# Mutating a minibinder against nicotinamide-nucleotide amidase

A tryptophan, with its broad indole ring, sits on one of the strands that form this site on nicotinamide-nucleotide amidase from Planctomycetota. All structures and binding outcomes here come from computation, not measurement.

Target sequence: MTNPMPLPEAVSLIKRFRESGWRIVLAESCTCGMAAAIMGQVPGASDVFCGSAVTYRESVKSDWLGVDAATLRQFTAESQQTTDEMASCLLQRTSEARWGAAITGHLGPGAPAATDGHIFVSLAGRSTGNKVEKVASGEFVLTSTNRTDRQIEAAESFIRWISDQTLGSEGRG

Starting binder, 73 residues: DDDDDDIVETTTYTDDDGNTATITVDRDGDVTVVIYDARRGAPQIFYQNGRFIPDVRERARAYALRRLRALRR

Co-folded model of the target and the binder:
Amino acid sequence: MTNPMPLPEAVSLIKRFRESGWRIVLAESCTCGMAAAIMGQVPGASDVFCGSAVTYRESVKSDWLGVDAATLRQFTAESQQTTDEMASCLLQRTSEARWGAAITGHLGPGAPAATDGHIFVSLAGRSTGNKVEKVASGEFVLTSTNRTDRQIEAAESFIRWISDQTLGSEGRG
Amino acid sequence: DDDDDDIVETTTYTDDDGNTATITVDRDGDVTVVIYDARRGAPQIFYQNGRFIPDVRERARAYALRRLRALRR
């Protein structure tokens, strides 16, 4: 790593969530725990960051998180639909968390040309009635070309995206 | 679904390369942005729940325009 300082967006996210009493749990596939590592670099993370489930293989998404096997069959492990379920399922299983977020994608090499360098992200939120709802989702095309740089870019983009999607939400329950 | 009665607003931006960004707002205030890259032909879809995220219309417009600008490079 050539940048020893914590990612500014992670610092901001941790600070805002601490002030709100919010906690977040992550489900990671292609980033392999790197998003968790980014969160863990921030002083005060233990008040906010619940943990990360690295569900790298398809079967682990089902076995650990409860992602529906039908979703995996119909849409594959690297899809918006699977990523949405990863976020909601993990949040449902993490009672102290207000937010759950997930990422999947193709870092290559060897990915199909149409999906090479594509990632999917999803954010689920818990209402005051303890109901889990989809809050935001999206697909990004990574600009880096090699696997190592893509993994870093994916993890940073994921955290930046979460930070952006939760801006201004502090007074919404 | 071809049934549009839950959609209350649609806005489409198109650039000179044929890329588009279509913003739809539904009756619940949720916003979807569909980015179409004409060179690849595959849409990319983004979604925001307006009950959780403030200013989703303004955010969607800014996002759509930024993405179209990025596709031209």

The binder lays its fourth strand and the following loop along the target's strand running from E133 to V141. Below, residues numbered up to 73 are the binder's, and higher numbers are the target's. Each variant is made from, and compared with, the best design so far, called the template.

## F52W

Is the F52W variant predicted to bind worse than the template? No, better, and it becomes the new template.

In the binder's loop, F52 rests against the target's W99, G125, E133 and V135. Tryptophan keeps W99, G125 and V135, reaches R126 and S127, and hydrogen-bonds to E133. The gain probably comes from a larger ring that also carries an NH donor, which phenylalanine lacks.

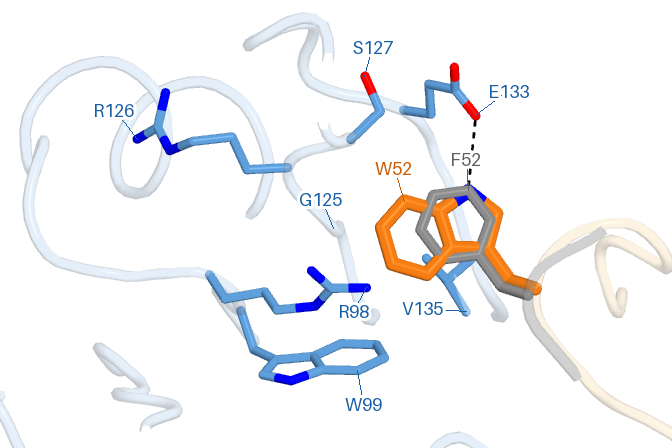
F52W, with the old side chain gray, the new one orange and target residues, including W99, E133 and V135, blue. In every panel, a dashed line is a polar contact in that particular model; the text counts only contacts that most of the models share.

## Q44R

What is Q44R expected to do to complex formation? It is predicted to disfavour it.

Q44, on the fourth strand, lies against the target's E139. Arginine keeps that contact and adds V141, but forms no salt bridge, while the binder's F46 loses F140. That loss may outweigh the extra reach.

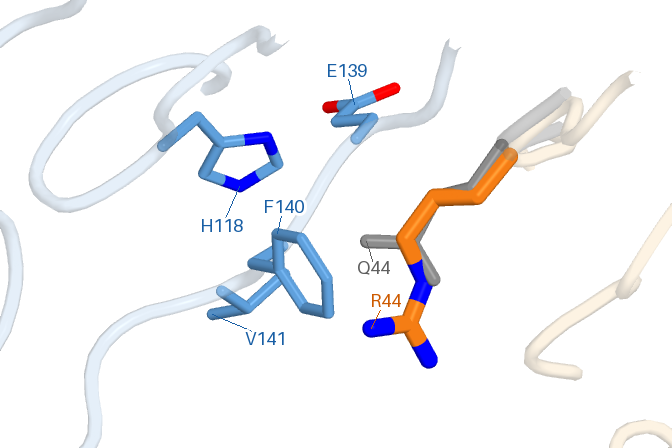
Q44R beside target residues H118, E139, F140 and V141.

## I45L

Is the I45L variant predicted to bind more strongly? No, it appears to bind more weakly.

I45, on the same strand, only grazes the target's Q80 and S137 to E139. With leucine, its backbone hydrogen-bonds to that of E139. The contacts do not explain the decline.

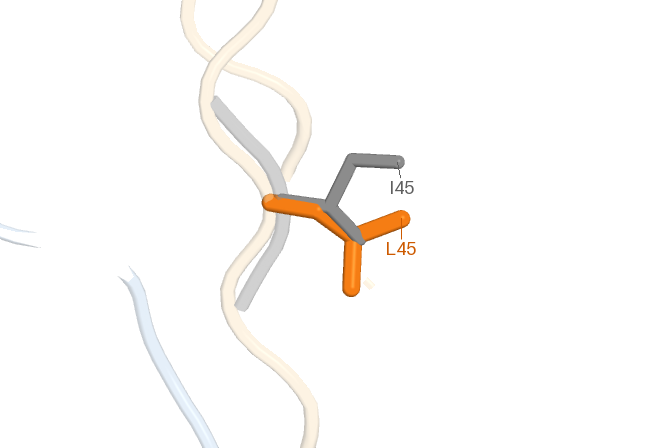
I45L, with no target residue close enough to be drawn.

## Q44R, R51A and Y63Q

Would combining Q44R, R51A and Y63Q make a stronger or a weaker candidate? Far weaker, the prediction suggests.

In the template, Q44 meets E139, the loop's R51 brushes E133, and Y63 on the second helix brushes F140. The variant cannot be placed reliably on the target, so there are no new contacts to read and no single mutation to blame.

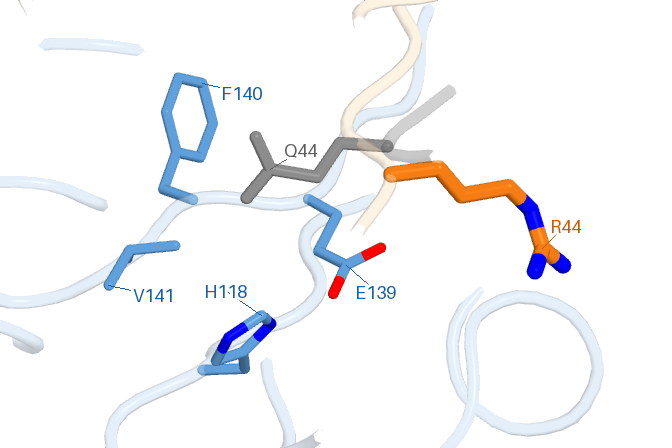
Q44R near target residues E139 to V141, with the variant laid onto the earlier design's pose.

## Q44I, F46V and R59Y

True or false: Q44I, F46V and R59Y together loosen predicted binding. True, and by a wide margin.

F46 spans the target's G138, E139 and F140, whereas the smaller valine only skims the surface. I44 trades E139 for F140. On the second helix, Y59 keeps arginine's hydrogen bond to the D164 backbone and leans on D164 and Q165. The binder's I53 also loses V135. Removing the ring at 46 is a plausible cause, but is not isolated.

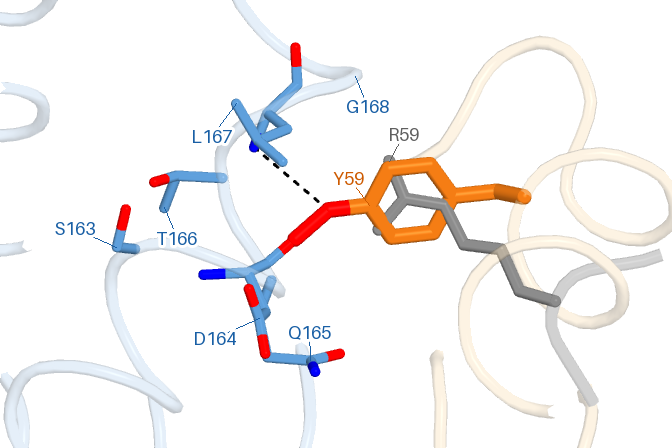
R59Y beside target residues D164, Q165 and L167.

## Q44N

Is the Q44N variant predicted to bind worse than the template? Yes, it is worse.

Asparagine keeps glutamine's amide but is one carbon shorter. It hardly reaches E139, and F46 loses its own contact with that residue, so the shorter side chain may leave this end of the interface less well packed.

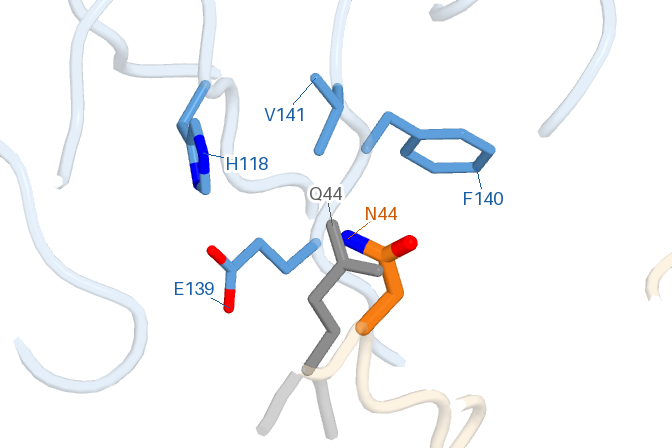
Q44N beside target residues H118, E139, F140 and V141.

## R40K, F46I and Y47F

How should R40K, F46I and Y47F together affect complex formation? It is predicted to be strongly disfavoured.

R40, in a loop, hydrogen-bonds to the target's H118, and lysine does not. I46 keeps F140 and gains backbone hydrogen bonds to W161 and Q165, but gives up G138 and E139. Y47 lies along K134 to A136 and pairs its backbone with S137, while F47 makes only glancing contacts. I53 and P54 lose contacts too, suggesting a general loosening that cannot be assigned to one mutation.

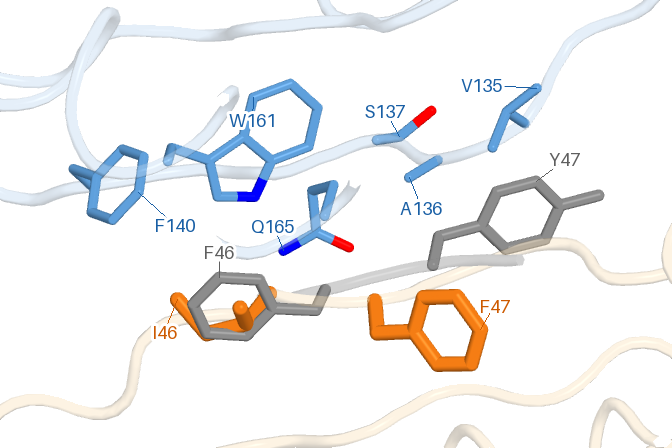
F46I and Y47F near target residues V135 to S137, F140 and W161, with the old binder laid onto the new pose.

## Q44R, Q48M and R67E

Is the variant with Q44R, Q48M and R67E predicted to bind more strongly? Yes, it appears to, and all three mutations enter the template.

R44 lies against E139 and V141 and now hydrogen-bonds to the E139 backbone. M48, on the same strand, gives up glutamine's hydrogen bond to Q165. On the second helix, E67 grazes F140 where arginine had no steady contact. W52 also gains the target's R98. Since Q44R alone is unfavourable, the benefit seems to depend on one or both of its companions.

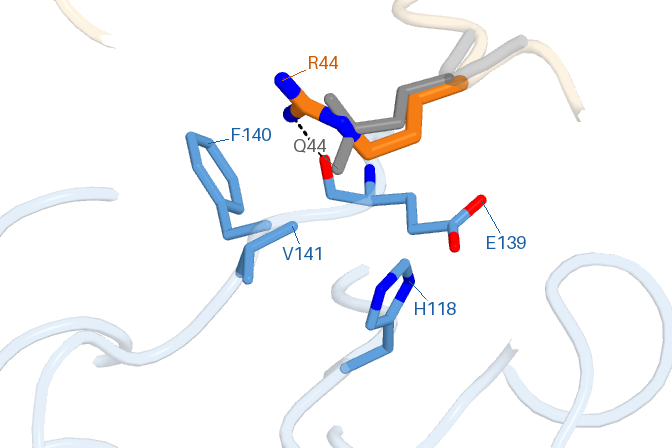
Q44R beside target residues H118, E139, F140 and V141.

## R44Q, F46V and W52K

Would R44Q, F46V and W52K give a stronger or a weaker candidate? A much weaker one is predicted.

K52 forms a salt bridge with E133 and keeps V135, but abandons the rest of tryptophan's patch, including W99. Q44 and V46 both settle on F140 alone, and the binder shifts. Even with another salt bridge, from R66 to D164, charge pairing apparently cannot replace the lost packing.

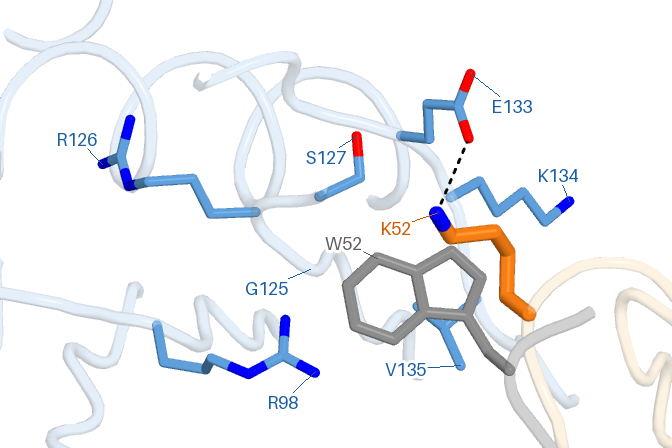
W52K among target residues including R98, S127, E133 and V135.

## R51A

True or false: the R51A variant is predicted to bind less tightly. False; binding is roughly equal, and the template stays as it is.

This loop arginine forms a salt bridge with E133 in the starting design, but in the template only brushes E133 and R172. Alanine still brushes R172, so little seems to be lost.

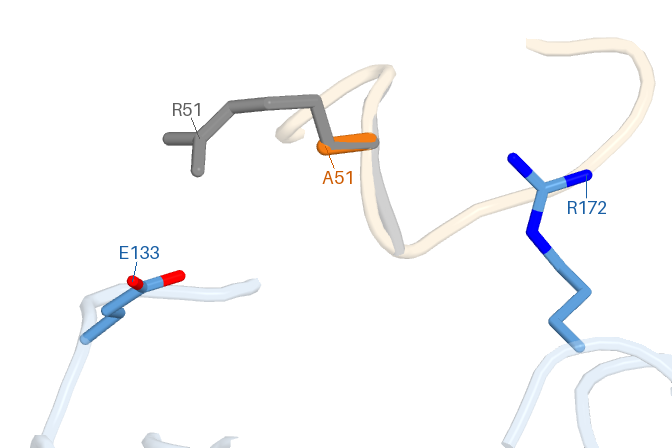
R51A beside target residues E133 and R172.

## D55N

Is the D55N variant predicted to bind worse than the template? No, it is equivalent, and D55 is retained.

Neither residue makes lasting contact with the target from this loop position, which probably explains why removing the charge matters little.

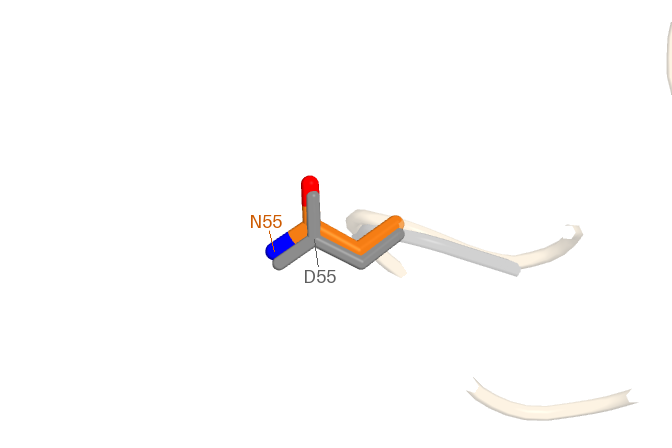
D55N, with no target residue close enough to be drawn.

## F46Y

What is F46Y expected to do to complex formation? It is predicted to leave it essentially unaffected, so F46 stays.

Tyrosine keeps G138 and F140, drops E139, adds S137 and W161, and hydrogen-bonds to W161 and Q165. The retained ring may be what counts, since new hydrogen bonds must repay the cost of taking polar groups out of water.

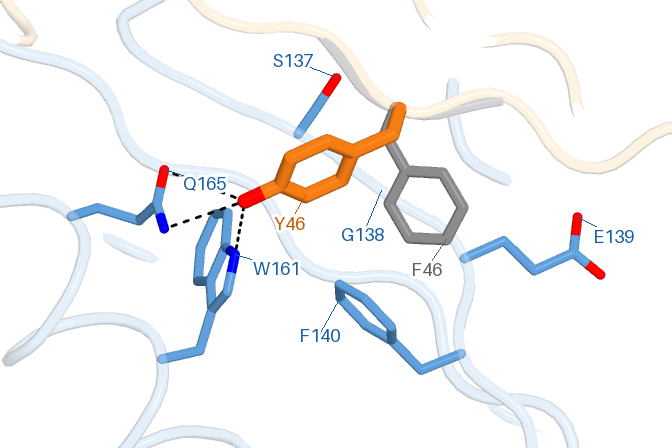
F46Y among target residues S137 to F140, W161 and Q165.

## I45T

Is the I45T variant predicted to bind more strongly? No, it appears comparable and is not carried forward.

Light contacts give way to a backbone hydrogen bond with E139, just as with leucine. Threonine, like isoleucine, branches at its first side-chain carbon, a shape that suits strands. This might explain why it is tolerated and leucine is not, though their templates differ.

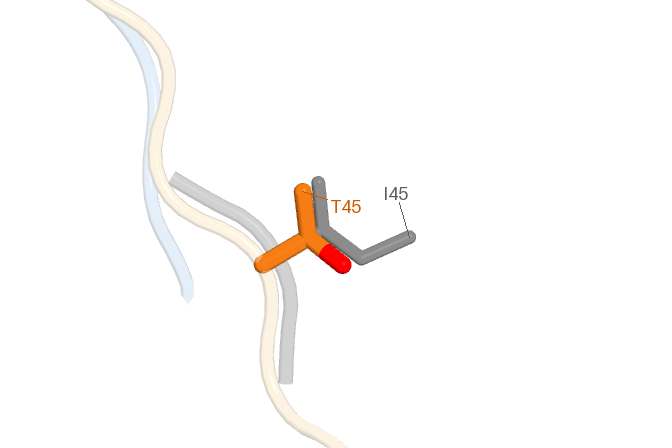
I45T, with no target residue close enough to be drawn.

## R59A

Would the R59A variant be a stronger or a weaker candidate? Neither; it is predicted to be equivalent, and R59 remains.

Alanine cannot reach from the second helix to the D164 backbone, and W52 also loses its backbone hydrogen bond to S169. Both bonds seem dispensable, perhaps because water readily replaces them.

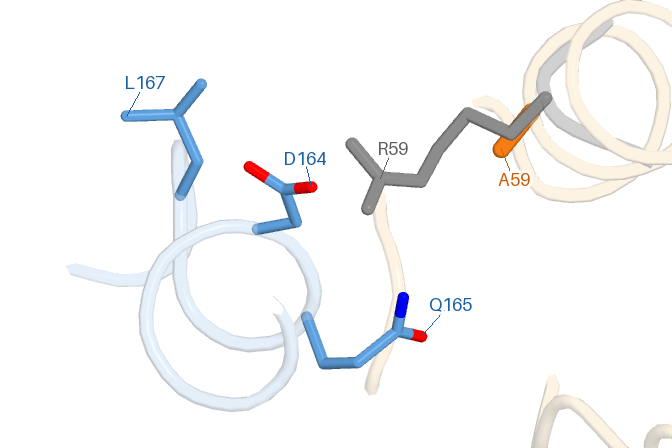
R59A near target residues D164, Q165 and L167.

## R44Q, W52F and P54A

True or false: R44Q, W52F and P54A together weaken predicted binding. True, and greatly.

Q44 keeps the hydrogen bond to the E139 backbone but loses V141. F52 covers much of tryptophan's patch, without R98 or the hydrogen bonds to E133 and S169. In the same loop, alanine only grazes G168 and R172, where proline sits snugly, and may add flexibility. The earlier gain from F52W suggests that its reversal accounts for part of the loss.

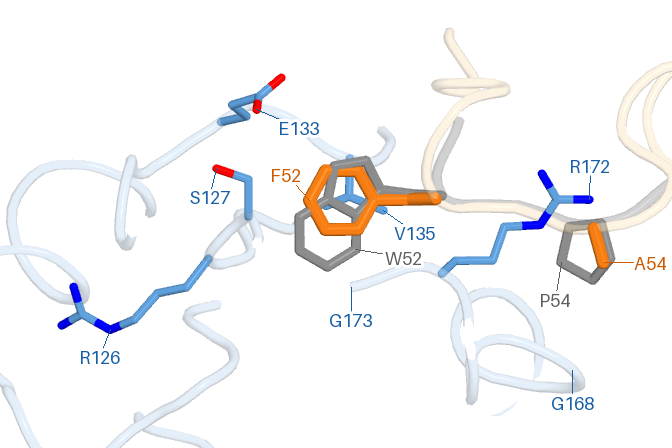
W52F and P54A near target residues including E133, V135, G168 and R172.

## R44E, F46E and R59L

Is the variant with R44E, F46E and R59L predicted to bind worse than the template? Yes, far worse.

E44 moves from E139 to F140 and V141. E46 hydrogen-bonds to W161 and Q165 but loses the ring's packing. L59 leaves D164, a loss that is tolerated with alanine. The likelier causes are the missing ring and two new negative charges near the target's E139.

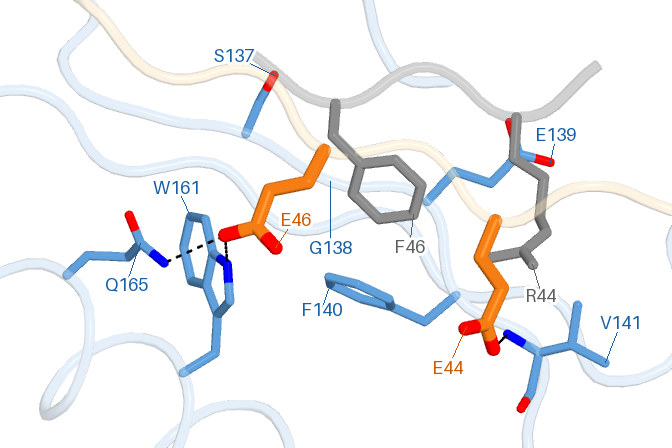
F46E and R44E near target residues S137 to V141, W161 and Q165.

## What the target wants

The best design carries F52W, Q44R, Q48M and R67E. It is predicted to bind far better than the starting design, with a confidently modelled interface.

Final binder: DDDDDDIVETTTYTDDDGNTATITVDRDGDVTVVIYDARRGAPRIFYMNGRWIPDVRERARAYALRELRALRR

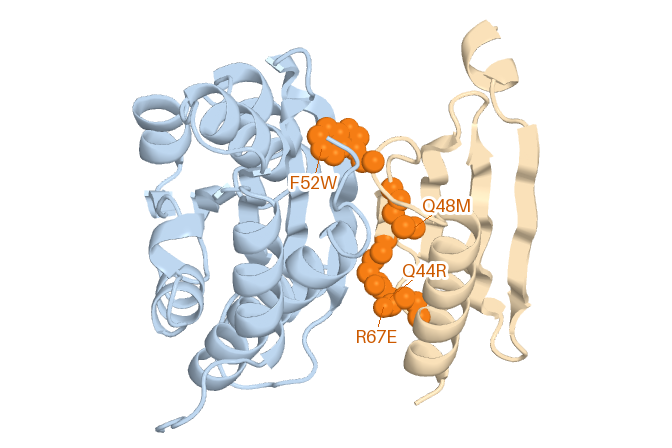
The final complex, with the target pale blue, the binder pale orange and side chains that differ from the start as orange spheres.

The predictions favour tryptophan at binder position 52, covering the patch around the target's W99 and V135 and hydrogen-bonding to E133. They also favour phenylalanine or tyrosine at 46, over G138 and F140. Arginine suits 44 in the company of M48 and E67, but not alone.

Y47 and N49 pair with the target's backbone, while I53 meets V135, P54 meets G168 and R172, and Y63 meets F140. These seem worth keeping, although none is tested alone. Positions 51, 55 and 59 each tolerate a substitution, as does 45 with threonine.

The predictions argue against asparagine at 44 and leucine at 45. With less certainty, because the mutations come in groups, they also argue against giving up the ring at 46 or 52. Across these variants, an added hydrogen bond or salt bridge is no guarantee of stronger predicted binding.